Mutating a minibinder against the gamma subunit of glutaconyl-CoA decarboxylase

The target was the gamma subunit of a Chloroflexota glutaconyl-CoA decarboxylase, or possibly one domain of it: MKYIATLNDKTFTIEINREDRILCDGVERAVDFRLIDQQHVYSLLLDNASYEALVQEREGEYWVFVRGYLFAVRVEDERERRLREASGERHGPSGEVAIKAPMPGLIVAVLVQEGQPVRKGEKLVLLESMKMQNEIRAPRDGTVKAVRVKPGQSAEQNQVLVVLS

The starting design was a minibinder of 67 residues: GPSSPSPAEFSPRQRRIARKVKEALRRGLSMRDYLREEGIDPDEPDARAVLKYYYKVLRTAFAVAPQ

In silico complex, binder last:
């Protein structure tokens, strides 16, 4: 069955066959995929590179934290996509994106301010969790519409930190 | 609204199946083949729900890897 993954306004057609092989846009990719803790952290080996990813699902989106970047990925088959669209869940052309905390932690620094243009990959917020500082980065180019946190503030998982437009 | 169950929403049977799927993942084995070896039909409704979740996890991890 074909699934459509949406990441940073880019879409991929991803299939996993009965032998657990991945095809991306019709091309087979060699992947070694393992669970490395008891809960949420996975190892992915792809093209001789190793990634450790924290993956959590929220309301049809998958939040993936890997190499210091937080990604929101929508993965749905065509039936699920049609049902979502039929239910009136339409997105206008606004292009706003809320940048959310991937885990609970302390806001160490806020590196942007309202009105500031940012490029994809630019650091927005430093979040300290599990004795590590995590750089929360812009998932795309945009302008900072709102900053919802201050240095020294505790953030909960999924709390909005910054809004880009 | 949620379109797929997450582990927090699994039934007791689905949680038992998920433990076996996670064991397969820890060992790098096919999730479907491991369930069959453990006497669980991977196409039964509870197994399909669990596998659907872990296959979506795999897809998300793959989608964010450098292309």
């Amino acid at each position: 069955m074909k699934y459509i993954a949406t990441l940073n306004d880019k879409t991929f057609t991803i299939e996993i066959n009965r032998e657990d092989r991945i095809l991306c846009d019709g091309v087979e990719r060699a992947v070694d995929f393992r669970l490395i803790d008891q809960q949420h952290v996975y190892s992915l080996l792809l093209d001789n590179a190793s990634y450790e990813a924290l993956v959590q699902e929220r309301e049809g989106e998958y939040w993936v934290f890997v190499r210091g970047y937080l990604f929101a990925v929508r993965v749905e088959d065509e039936r699920e996509r049609r049902l979502r669209e039929a239910s009136g869940e339409r997105h206008g052309p606004s292009g706003e994106v809320a940048i959310k905390a991937p885990m609970p932690g302390l806001i160490v620094a806020v590196l942007v301010q309202e009105g500031q243009p940012v490029r994809k990959g630019e650091k927005l917020v430093l979040l300290e969790s599990m004795k590590m500082q995590n750089e929360i980065r812009a998932p795309r180019d945009g302008t900072v519409k709102a900053v919802r946190v201050k240095p020294g503030q505790s953030a909960e998982q999924n709390q909005v930190l910054v809004v880009l437009s | 609204g949620p379109s797929s169950p997450s582990p927090a929403e699994f039934s007791p049977r689905q949680r038992r199946i998920a433990r076996k799927v996670k064991e397969a993942l820890r060992r790098g084995l096919s999730m479907r083949d491991y369930l069959r070896e453990e006497g669980i039909d991977p196409d039964e409704p509870d197994a399909r729900a669990v596998l659907k979740y872990y296959y979506k996890v795999l897809r998300t991890a793959f989608a964010v890897a450098p292309q």

The site lay mostly on the target's strands, where hydrophobic and aromatic residues such as I14, I16, I22, F33, L46, Y62 and V73 were bordered by charged ones such as R18, D20 and E80. The binder laid its third helix across this surface, with further contacts from its first two helices and its loops. Every structure and outcome here was predicted by a computer model, and none was measured.

We began with V64S, in the binder's third helix, where the valine rested against the target's L7, V64 and F71. Predicted affinity decreased. The model found no reliable pose for the variant, so its contacts were unknown, but a small polar serine was probably a poor partner for three nonpolar side chains.

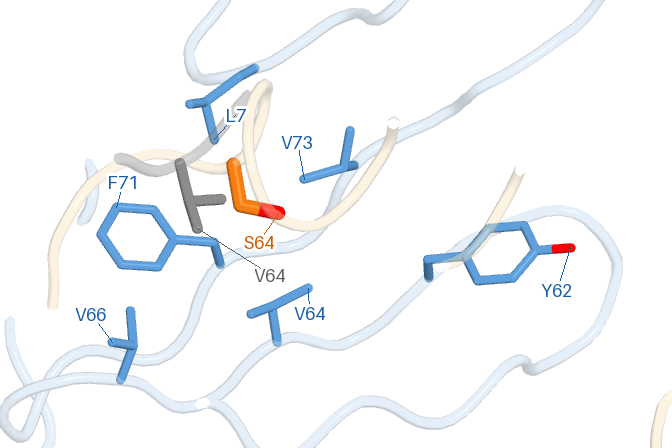
V64S laid onto the earlier pose near target L7, V64 and F71, with the old side chain gray, the new one orange and target residues blue. Each close-up shows one of several predicted models, with close polar atoms joined by dashes; the description keeps to bonds found in a majority of the models.

The next step was L58Q, in the same helix, at a leucine touching the target's I16, I22 and F33. The variant performed about as well in silico as the starting design. The pose shifted, and glutamine kept I22 and F33 while hydrogen bonding to the backbone of target E19. New polar contacts elsewhere may have offset the lost packing. The leucine stayed.

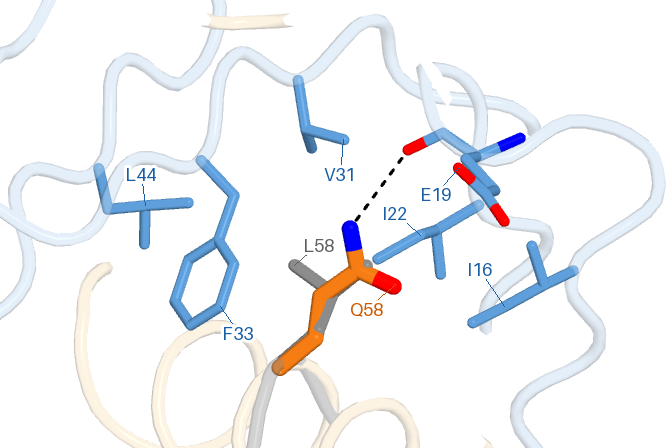
L58Q with target I16, E19, I22 and F33.

T60A shortened a third-helix side chain that lay against the target's Y62, V73 and V75. Predicted affinity increased greatly, and this became the running best. Alanine still touched Y62 and V73, though no longer V75. The space there may have been too tight for a branched side chain, or too nonpolar for a hydroxyl.

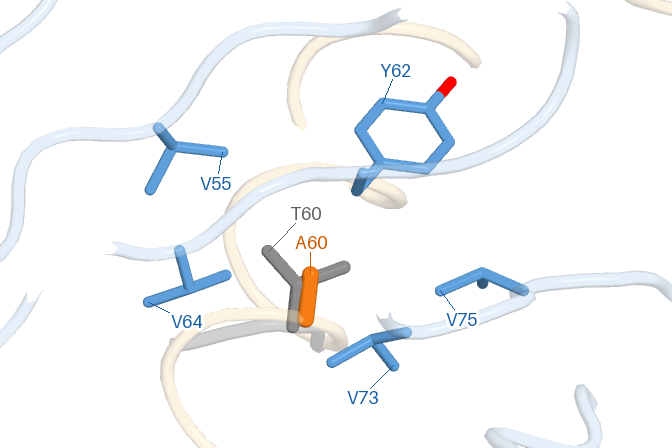
T60A with target Y62, V73 and V75.

Then came F62D. The binder's phenylalanine, also on the third helix, sat among the target's I14, C24, R29, V31 and L46. The variant underperformed the running best by a wide margin in silico. No dependable pose emerged. Taking a carboxylate out of water and into mostly hydrophobic surroundings was probably costly, even with R29 nearby.

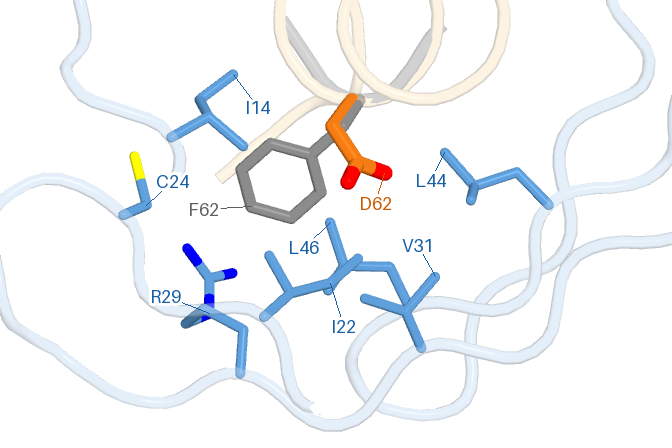
F62D laid onto the earlier pose near target I14, C24, R29, V31 and L46.

F62L replaced the same ring, in the same mostly hydrophobic pocket, with leucine. This outperformed the running best in silico and was carried forward alongside T60A. Leucine kept the target's I14, V31 and L46, and exchanged C24 and R29 for I22 and L44. A branched aliphatic group seemed to fit the pocket better than a flat ring. Binder R36 also no longer sat close to the like charge of target R18.

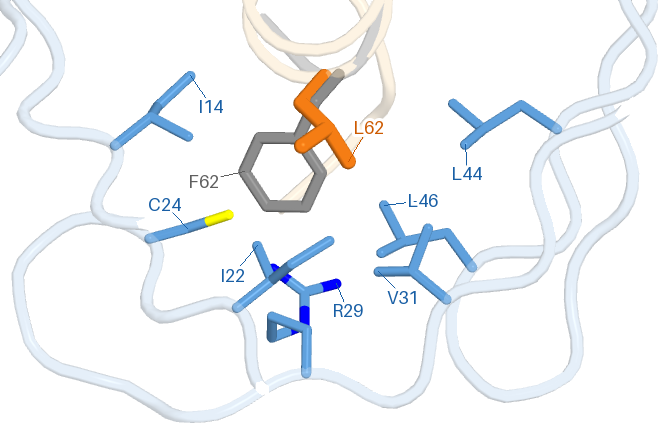
F62L with target I14, I22, V31, L44 and L46.

With Y53K we turned to a third-helix tyrosine that leaned on the target's E57 and Y62. Predicted affinity decreased sharply, and the model could not place the binder with confidence. Lysine might in principle have paired with E57, but the broad aromatic surface of tyrosine apparently mattered more.

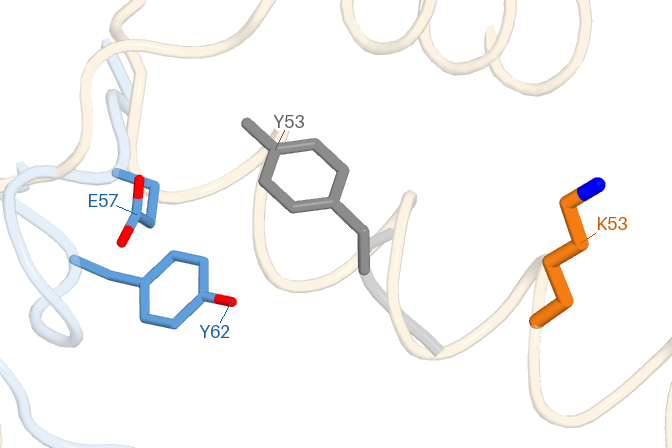
Y53K laid onto the earlier pose near target E57 and Y62.

G28S added a side chain in the loop after the binder's first helix, where glycine only grazed the target's R34. The result was a large decrease in predicted affinity. The pose moved, serine brushed the target's Q39, H40, V55 and Q56, and binder Y53 lost target E57. Such faint contacts explained little, though the loop may have needed a backbone conformation that glycine adopts easily.

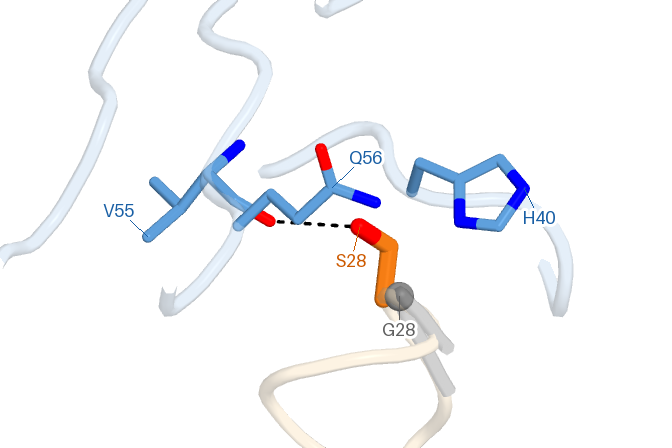
G28S, with the old binder laid onto the new pose, near target H40, V55 and Q56.

A60R put a long, charged side chain where the binder's alanine met the target's Y62 and V73. In silico, it badly underperformed the running best. There was no trustworthy pose to inspect, but arginine most likely had no room where the helix came so close to the target.

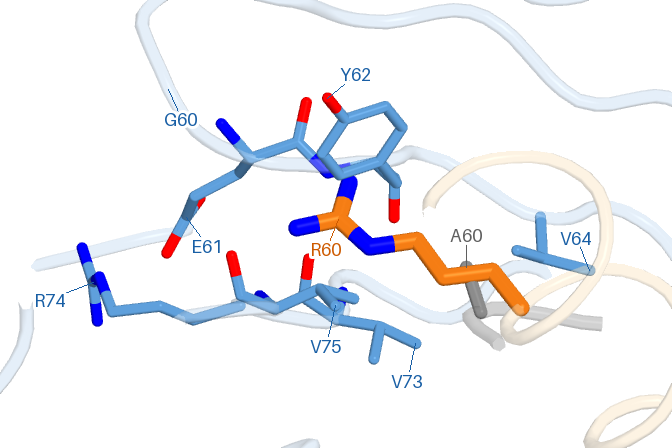
A60R laid onto the earlier pose near target Y62, V73 and V75.

A60V offered the target's Y62 and V73 a branched hydrophobic group in place of that alanine. Predicted affinity decreased. Valine kept both contacts and added target V64, but binder K56 lost its hydrogen bond to the backbone of target V75, and binder V57 lost target Y62. Since valine resembles threonine in shape and lacks its hydroxyl, size looked like the main constraint at this position.

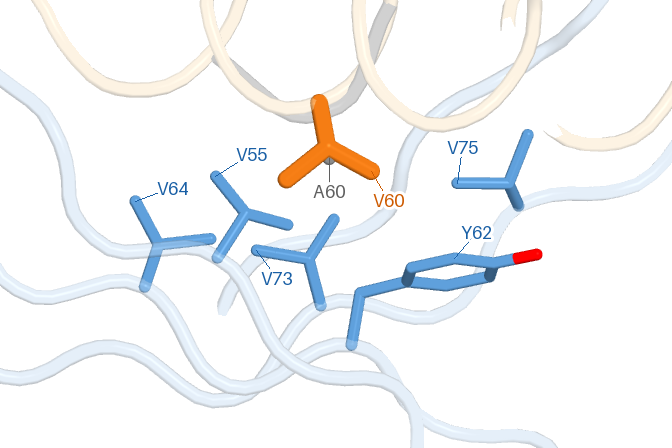
A60V with target Y62, V64 and V73.

The following step, L58R, changed a leucine that now touched the target's I16 and F33. Here predicted affinity decreased steeply. Arginine kept F33 and hydrogen bonded to the backbone of target E19, but lost I16. Binder Y55 also came away from target I16, and binder L62 from target I14. The bulky charged group seemed to disturb packing in a way the neutral glutamine had not.

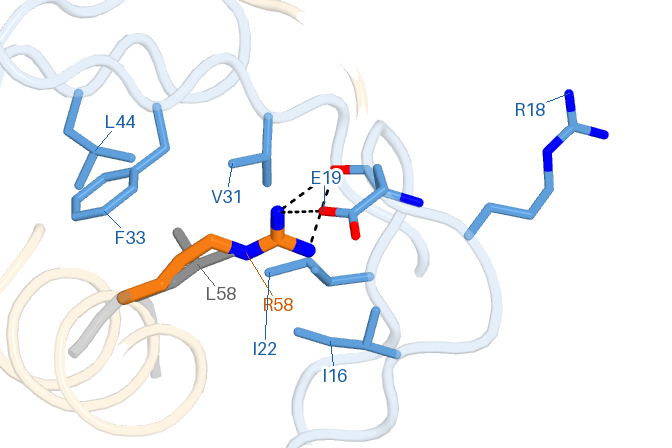
L58R with target I16, E19 and F33.

R59A trimmed a third-helix arginine that stretched across the target's Y3, I14, I16 and V75 and hydrogen bonded to the backbone of I14. Predicted affinity was essentially unchanged, and the arginine was retained. Alanine touched only I14. Other contacts were lost too, but binder Y55 gained target Y3 and binder L62 gained target C24, which may have compensated. A well-connected residue was therefore not necessarily an essential one.

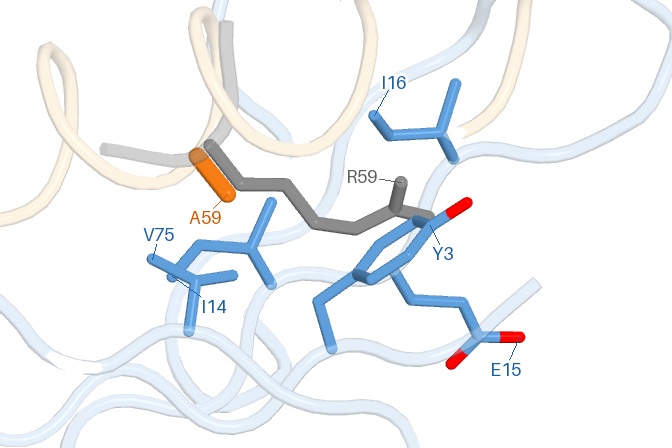
R59A with target Y3, I14, I16 and V75.

In L62N, an amide replaced the leucine lodged among the target's I14, I22, V31, L44 and L46. The variant underperformed heavily in silico. Of those partners, asparagine kept only I22. Backbone hydrogen bonds from binder N62 and P66 to target R29 appeared, but they apparently could not make up for the missing hydrophobic packing.

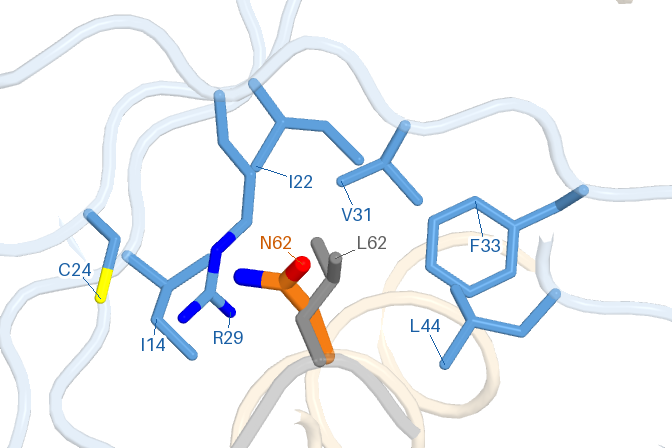
L62N with target I14, I22, R29, V31 and L44.

Q67F changed the binder's C-terminal residue, a glutamine lying against the target's F12. The model predicted about the same affinity, so the mutation was not kept. The new ring made no contact with F12 and merely skimmed target R67. Added hydrophobic surface presumably offered little without somewhere to settle.

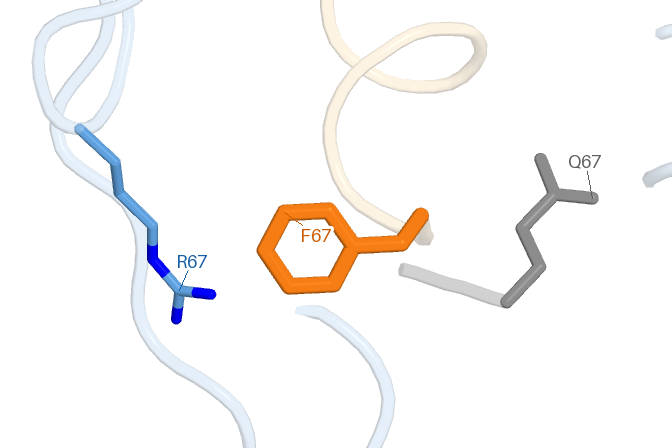
Q67F, with the old binder laid onto the new pose, near target R67.

S30A lay in the loop before the binder's second helix. The serine had hydrogen bonded to target D20 at the start, but had no consistent contact in the running best. Predicted affinity held roughly level, and serine stayed. Alanine came only lightly against D20, suggesting that the hydroxyl contributed little.

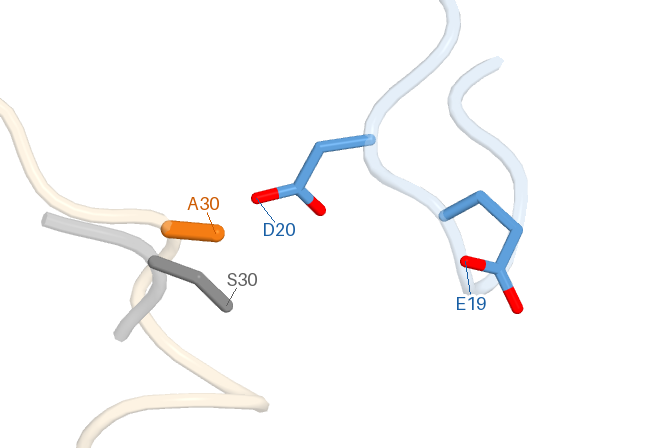
S30A with target E19 and D20.

Next door, M31Y altered a second-helix methionine that also lacked a lasting contact with the target. In silico, the variant neither outperformed nor underperformed the running best, and it was set aside. Tyrosine just reached the target's D20 and F33, and binder A61 gained F33. The position seemed too peripheral for a ring to add much.

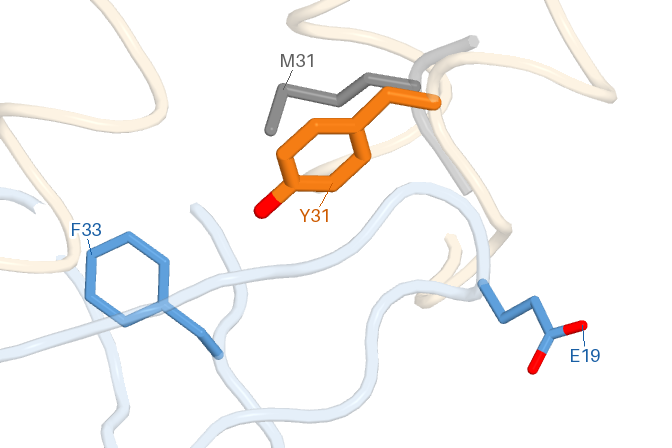
M31Y with target E19 and F33.

L58K returned to the binder leucine beside the target's I16 and F33. This variant underperformed the running best in silico. Lysine kept both contacts and made a salt bridge and a backbone hydrogen bond with target E19. Those gains may not have repaid the cost of partly burying a charge, a reading consistent with arginine faring poorly and glutamine being tolerated.

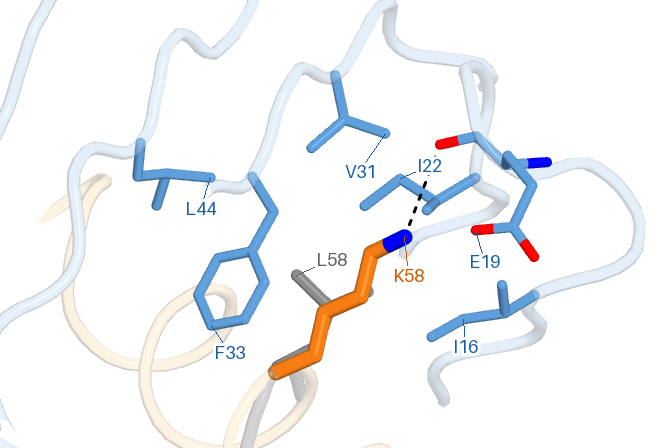
L58K with target I16, E19 and F33.

L62Q tried a longer amide in place of the leucine held by the target's I14, I22, V31, L44 and L46. Predicted affinity decreased by a large amount. Glutamine touched only I22 and L44, while binder L58 and R59 both lost contacts. Together with aspartate and asparagine, this suggested that the pocket disfavored polar groups, charged or not.

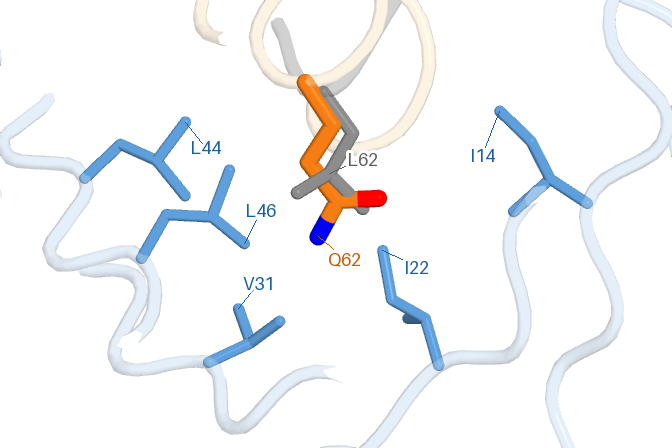
L62Q with target I14, I22, V31, L44 and L46.

P66L changed the end of the third helix, where proline made only glancing contact with the target's R29, L46 and Y51. Predicted affinity increased, and the variant became the running best. Leucine settled against the target's F12, C24 and L46, probably extending the hydrophobic patch around binder L62. It also restored a backbone NH, which may have steadied the helix end.

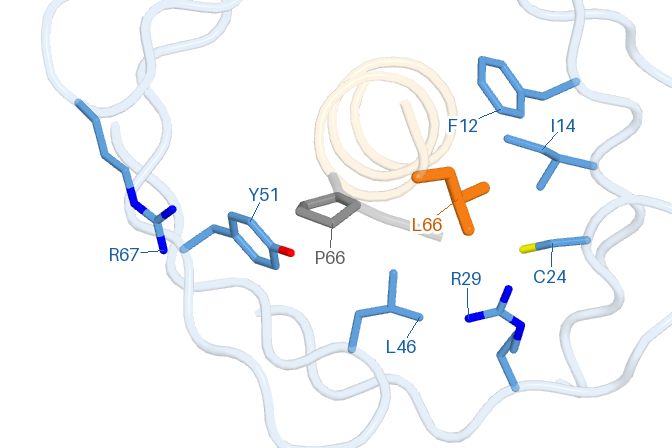
P66L with target F12, C24 and L46.

The best design overall was thus T60A/F62L/P66L, which far outperformed the start in silico and had a confidently predicted interface: GPSSPSPAEFSPRQRRIARKVKEALRRGLSMRDYLREEGIDPDEPDARAVLKYYYKVLRAALAVALQ

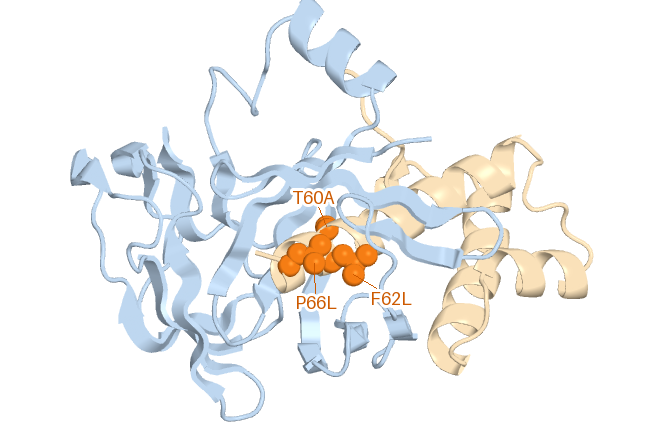
The final complex, with the target pale blue, the binder pale orange and the side chains that differ from the start as orange spheres.

For this target, the predictions favored a helix with hydrophobic side chains sized to the strand surface beneath it. Binder position 60 did best with a small alanine against the target's Y62 and V73. Position 62 preferred leucine in the pocket formed by the target's I14, I22, V31, L44 and L46, and position 66 preferred leucine against the target's F12, C24 and L46. The binder's aromatic Y53, nonpolar V64 and loop residue G28 each looked worth keeping, though each was tested against only one alternative. Position 58 accepted leucine or neutral glutamine, while positions 30, 31, 59 and 67 tolerated the substitutions tried.

The predictions argued against bulk at binder position 60, polar groups at 62 and 64, and positive charge at 53 and 58. Where a mutation gained hydrogen bonds or a salt bridge at the expense of a hydrophobic side chain, predicted affinity at best stayed level.